Student: A phenylalanine on a loop borders a mostly helical site on MlaB, the lipid asymmetry maintenance protein of Caedibacter taeniospiralis. The target sequence is: MSLSVKNPNNWRLSGDLTFATVMRVDAQLKTALKENAPIESLSIDLSNLEQIDSAGISLLLNTIHYCKLHNIKLKLVQLNSENAHQLIIIHGLGDIFSGFLATKIN

The 83-residue minibinder starts as: MSKKERRKVLRKLAKEIEEAIEELKEEEEEGGGSEEAREKIFRLLVKVAFEVDELIEKYPDDEEVQEVLRLFRKLFRELAKII

Computed backbone of the complex, before any changes:
Amino acid sequence: MSLSVKNPNNWRLSGDLTFATVMRVDAQLKTALKENAPIESLSIDLSNLEQIDSAGISLLLNTIHYCKLHNIKLKLVQLNSENAHQLIIIHGLGDIFSGFLATKIN
Amino acid sequence: MSKKERRKVLRKLAKEIEEAIEELKEEEEEGGGSEEAREKIFRLLVKVAFEVDELIEKYPDDEEVQEVLRLFRKLFRELAKII
């Protein structure tokens, strides 16, 4: 599991986003946010995520919260995992996530 | 895990989730609360998600597991209100 910062406003998460990795990934995200100080907007590419569970969804929600607190317009790009979409729907989070995903969740 | 052990784990989880929900409602009434409180709830949510996901995989039809899932979903919604 790794966070790649290609430029201050465009990042990529790769690998698993699960209970085993989420606390490490959260630390990486917060460090990157402090070091790169994205102004106005941030896109995080999720196309290379492999496995995701409810802990992973919790991390995405926490990242949304952090960005809103700091006035960063967050986009979560290419969350293509059908499992992730089902987890968002099952937990009733579709409304919350719809403003941050590039594609609609039904 | 024995049925008795499962019930103890589920009741402990339900209590922890209910306490977190109450804490978030108090934060909402006080105008959004502290970042420290929200980070504490996030850490609990990750911990609970780990245990809930494991129990759902092993015992998907268990009524107490489903009740804990309902509470967990409510915690997600309460956290979202203060975002």

Tutor: Its second and third helices cover that site. All structures and binding effects here are computed, and only experiments could confirm them. Mutations are always in the binder, and the residues they contact are the target's.

Student: How does binding compare with E to Q at position 39, F to Y at 50, F to I at 76 and A to F at 80? E39 pairs with target K30 near D26, F50 touches F19, F76 touches L61 and H91, and A80 meets I96.

Tutor: Predicted binding is tighter, so this becomes the parent sequence. Q39 hydrogen-bonds to D26, and F80 spreads across L61, I64, H65 and K68. Less charge repulsion and broader packing may both help.

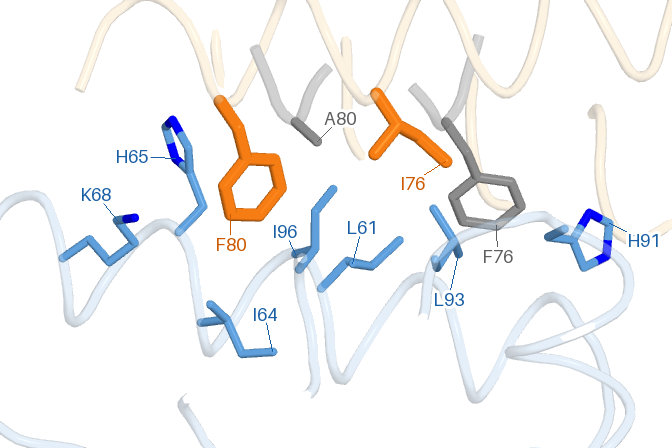
F to I at 76 and A to F at 80, old side chains gray and new orange, with target L61, H65 and I96 in blue. Each close-up shows one of several predicted models, with close polar atoms joined by dashes; only those that persist from model to model count as bonds in the text.

Student: Gain, loss or neutral for R to Q at position 38, F to L at 42 and I to M at 83? R38 and I83 touch target H65 and L69, while F42 lies against M23, D26, S58, L59 and N62.

Tutor: A predicted loss. L42 misses S58, and both other positions release L69, suggesting thinner packing.

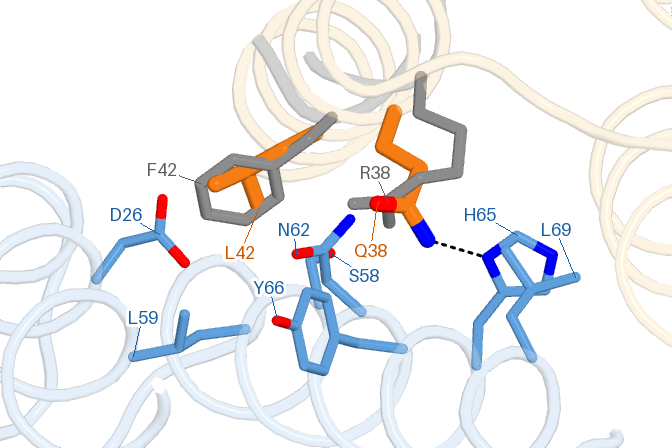
F to L at 42 and R to Q at 38, near target S58, N62 and H65.

Student: What is the impact of F to Y at position 42, V to T at 46, Y to D at 50 and F to L at 72? Beyond F42's patch, V46 and Y50 touch target F19, and F72 touches H91.

Tutor: Computed binding strength falls sharply. No reliable pose emerges, but polar groups probably suit the greasy F19 region poorly.

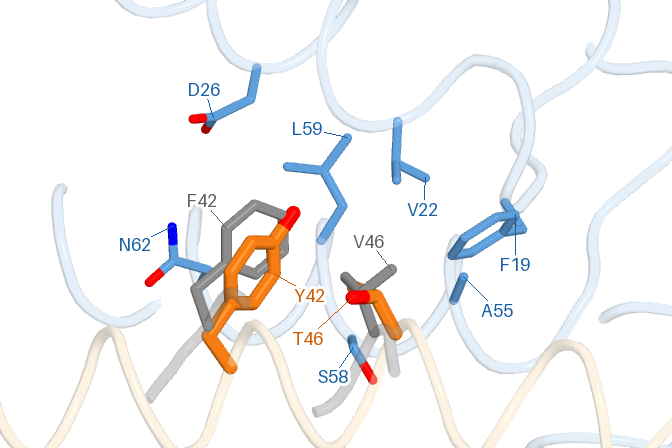
F to Y at 42 and V to T at 46, near target F19, V22 and L59.

Student: How about F to I at position 42, V to I at 46, A to N at 49 and R to Q at 73? A49 touches target S54, and R73 hydrogen-bonds to I90's backbone.

Tutor: It is expected to bind far more weakly. Its placement is uncertain, so contacts cannot explain why.

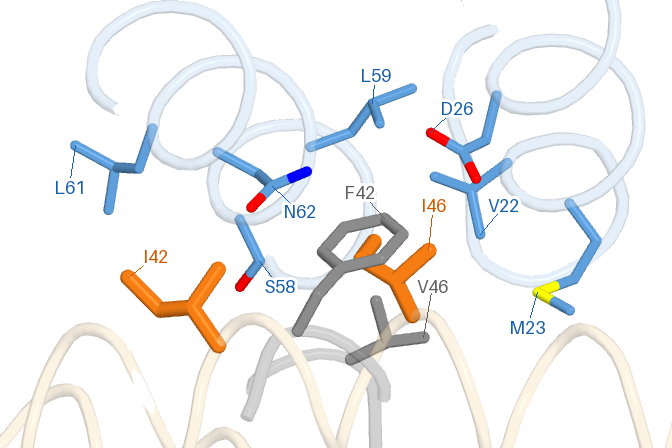
F to I at 42 and V to I at 46, near target V22, M23 and L59.

Student: How would you label A to M at position 49 with F to E at 80? A49 touches only target S54, while F80 packs broadly around H65.

Tutor: A predicted gain, and the new parent sequence. M49 reaches S58, H91 and L93, whereas E80 keeps only I96. Methionine's long, flexible chain plausibly fills space that alanine leaves empty.

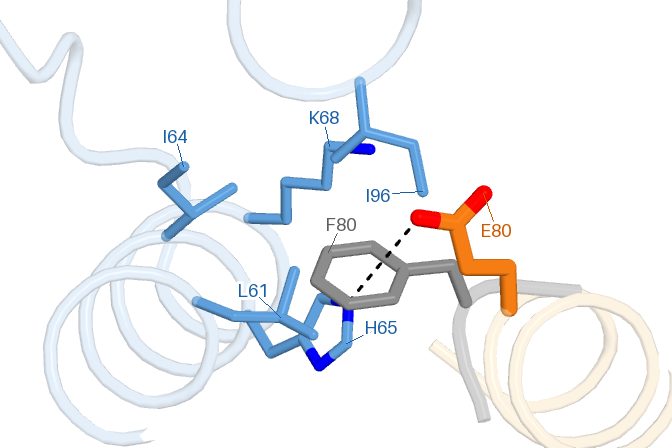
F to E at 80, near target L61, H65 and I96.

Student: What follows from Q to E at position 39, M to A at 49 and E to A at 80? Q39 grazes target D26, M49 spans S54 and H91, and E80 touches I96.

Tutor: Modelled affinity drops steeply. A49 reaches only S54 and A55, and E39 regains K30 but faces acidic D26. Lost packing and repulsion could both contribute.

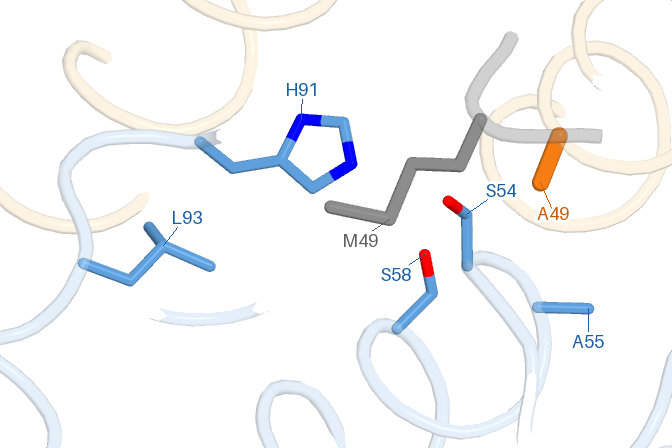
M to A at 49, near target S54, S58 and H91.

Student: And R to K at position 38, F to G at 42, L to I at 69 and L to D at 79? R38 and F42 contact target N62, while the leucines graze I90 and H65.

Tutor: Predicted binding is much weaker, with no dependable pose. Glycine removes the ring and tends to destabilize helices, either of which could matter.

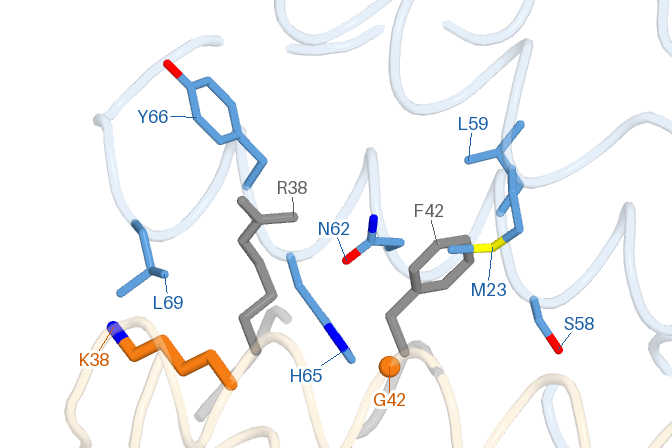
F to G at 42 and R to K at 38, overlaid on the parent's pose near target M23, N62 and Y66.

Student: Gain or loss for S to E at position 34, F to Q at 42 and E to L at 80? S34 skims target L69, F42 spans M23 and L59, and E80 touches I96.

Tutor: A large computed loss. L80 finds I64 and H65, but Q42 contacts only N62. Its hydrogen bond apparently cannot replace the ring's packing.

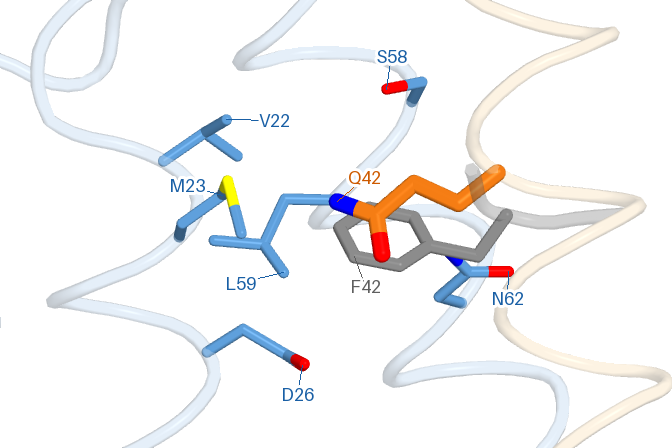
F to Q at 42, near target M23, L59 and N62.

Student: What happens with R to W at position 38, F to T at 42, V to L at 52 and L to Y at 79? R38 and F42 share target N62, V52 brushes H91, and L79 brushes H65.

Tutor: Predicted strength decreases greatly. Y79 gains L61 and I96, but W38 keeps only H65 and T42 only N62, probably a poor trade.

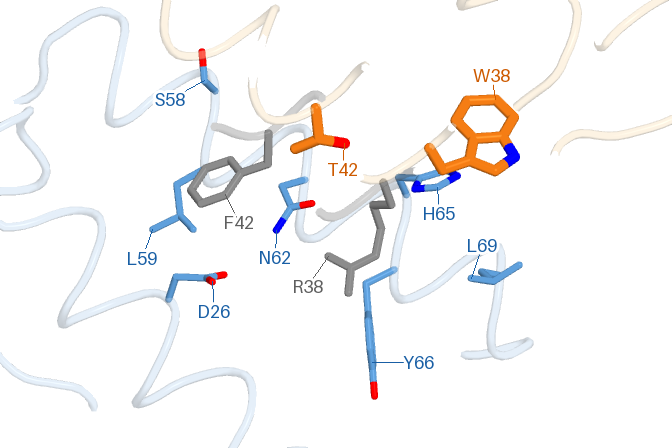
F to T at 42 and R to W at 38, near target L59, N62 and H65.

Student: How does D to N at position 53, I to L at 76 and L to F at 79 compare? Binder D53 hydrogen-bonds to target S54 and H91, while the others hardly reach MlaB.

Tutor: It binds more tightly in the model and becomes the parent sequence. N53 loses those bonds, but L76 meets L93 and I96, and F79 covers L61, H65 and I96. Binder E27 also engages H65. Better burial of nonpolar surface is a likely reason.

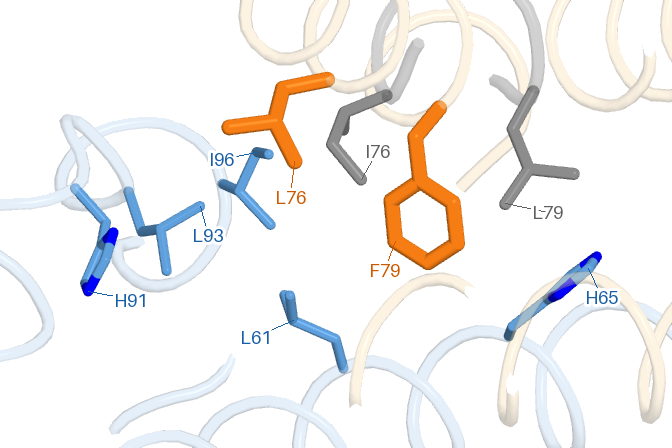
I to L at 76 and L to F at 79, near target L61, L93 and I96.

Student: Which label fits F to Y at position 42, M to W at 49, F to L at 72 and F to Y at 79? F42 and M49 flank target S58, F72 grazes H91, and F79 bridges L61, H65 and I96.

Tutor: A large predicted loss. W49 hydrogen-bonds to H91, but Y42 loses V22, M23 and D26, and Y79 keeps only L61. Added hydroxyls and bulk may spoil the fit.

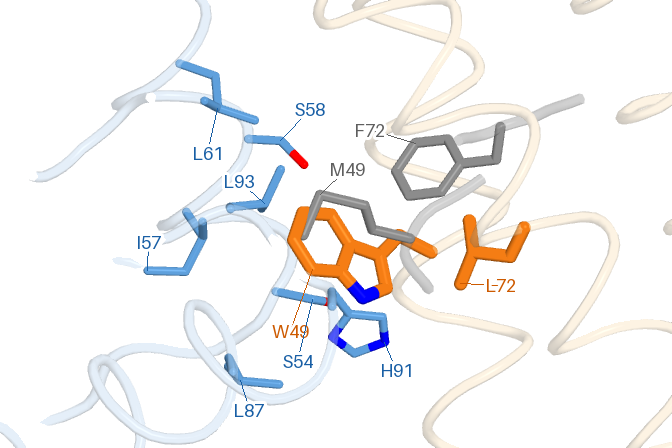
M to W at 49 and F to L at 72, near target I57, H91 and L93.

Student: What is the effect of R to K at position 43, V to A at 46 and I to V at 83? R43 and V46 touch target M23, and I83 touches I64, I96 and F100.

Tutor: Expected affinity falls greatly, and the pose is unresolved. All three side chains shrink, perhaps loosening the packing.

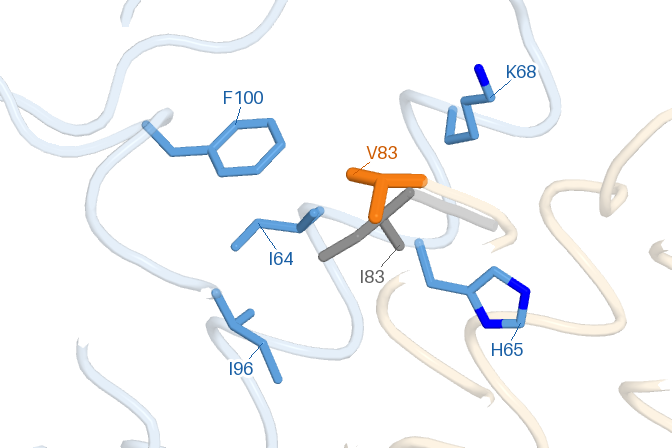
I to V at 83, overlaid on the parent's pose near target I64, I96 and F100.

Student: And E to Q at position 27, R to H at 38, L to K at 45 and V to A at 46? In order, they contact target H65, D26, L61 and F19.

Tutor: Modelled binding is far weaker. The binder shifts, and although K45 hydrogen-bonds to N62 and H65, the other three nearly or wholly disengage, which likely costs more.

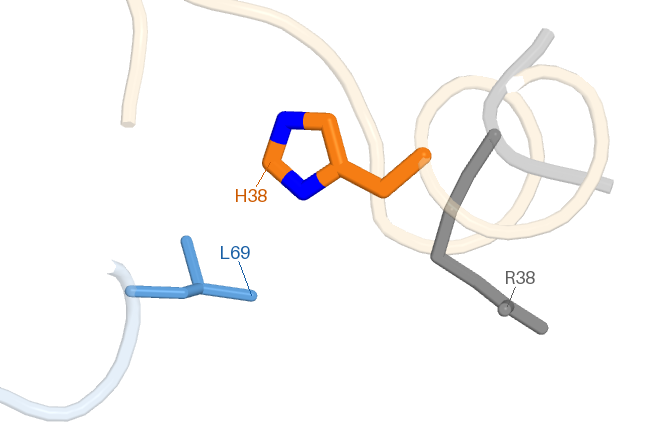
R to H at 38 near target L69, with the parent overlaid on the new pose.

Student: Gain or loss for E to K at position 27 and E to S at 80? E27 hydrogen-bonds to target H65, and E80 touches I96 near acidic D95.

Tutor: A large predicted loss. The pose moves, S80 meets L61, K27 has no steady partner, and binder R38 loses its bonds to D26 and N62. Disrupting that polar network may be responsible.

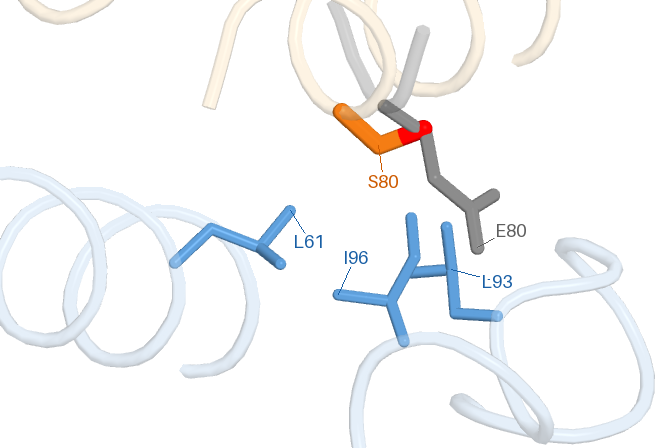
E to S at 80 near target L61, L93 and I96, with the parent overlaid on the new pose.

Student: What about R to A at position 38, E to L at 80 and I to L at 82? R38 bonds to target D26 and N62, E80 touches I96, and I82 skims H65.

Tutor: Computed strength drops sharply. In a shifted pose, L80 adds L61 and L93, but A38 retains only H65. The extra nonpolar contact seemingly cannot offset losing arginine's reach.

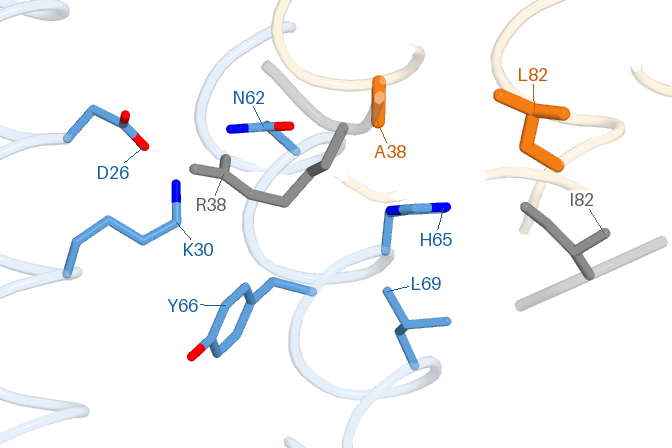
R to A at 38 and I to L at 82, near target D26, N62 and H65.

Student: How does E to Q at position 27, F to Y at 42, M to Y at 49 and Y to E at 50 fare? Their partners include target H65, M23, I57 and F19, respectively.

Tutor: It is predicted to bind much more weakly. Without a trustworthy pose, the cause stays open.

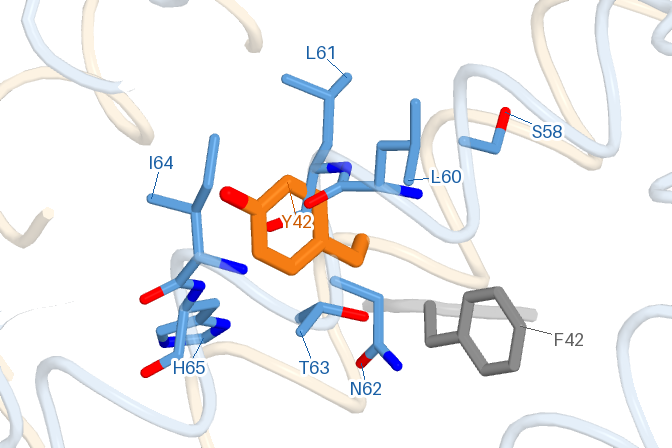
F to Y at 42, overlaid on the parent's pose near target S58, L61 and N62.

Student: Your label for S to A at position 34, Q to S at 39 and L to I at 45? The first two graze target L69 and K30, while L45 touches L61 and bonds to S58 through its backbone.

Tutor: A large modelled loss. No clear pose remains, and contacts don't explain why such mild mutations cost so much.

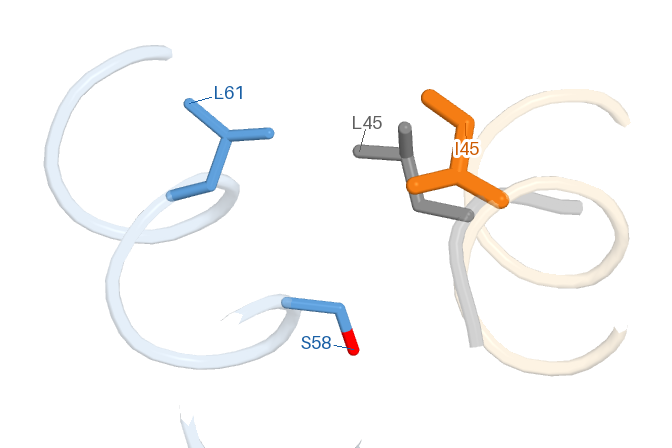
L to I at 45, near target S58 and L61.

Student: What is the impact of L to D at position 45, V to A at 46, Y to L at 50 and E to M at 80? L45 touches target L61, V46 and Y50 share F19, and E80 meets I96.

Tutor: Predicted affinity decreases steeply. The binder shifts, D45 leaves L61 and A46 leaves M23. A charge and a shorter side chain probably cover these nonpolar residues poorly.

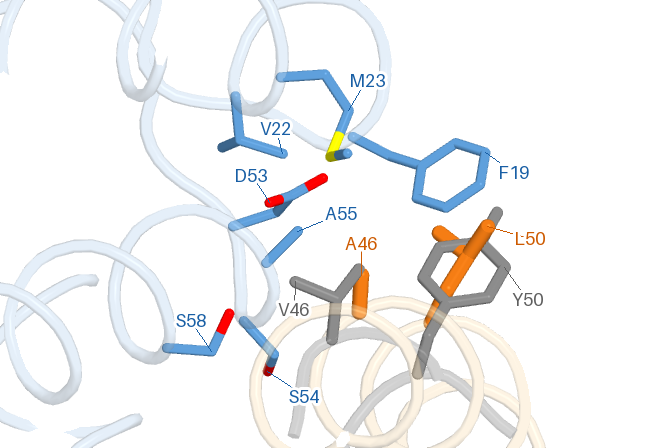
V to A at 46 and Y to L at 50, near target F19, M23 and A55.

Student: Which design comes out best overall?

Tutor: The one carrying Q39, M49, Y50, N53, L76, F79 and E80. It is predicted to bind far better than the start, with a confidently modelled interface: MSKKERRKVLRKLAKEIEEAIEELKEEEEEGGGSEEARQKIFRLLVKVMYEVNELIEKYPDDEEVQEVLRLFRKLLREFEKII

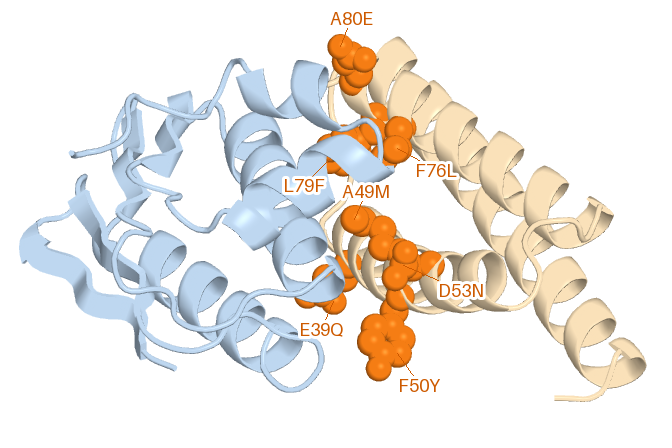
The final complex, target pale blue and binder pale orange, with side chains that differ from the start as orange spheres.

Student: So what does MlaB want from a binder?

Tutor: The mutations come in groups, so individual roles are inferred. The predictions favor a nonpolar center: binder F42 between target M23 and L59, L45 against L61, V46 and Y50 over F19, and flexible M49 reaching I57 and H91. Binder L76, F79 and I83 cover the patch around target I96. At the rim, they favor long, charged side chains, with binder R38 bonding to D26 and N62, and E27 to H65.

They argue against replacing F42, even with tyrosine, shrinking V46, or putting charges at 45 or 50. Every variant that replaces E80 also fares worse, though its contacts don't show why.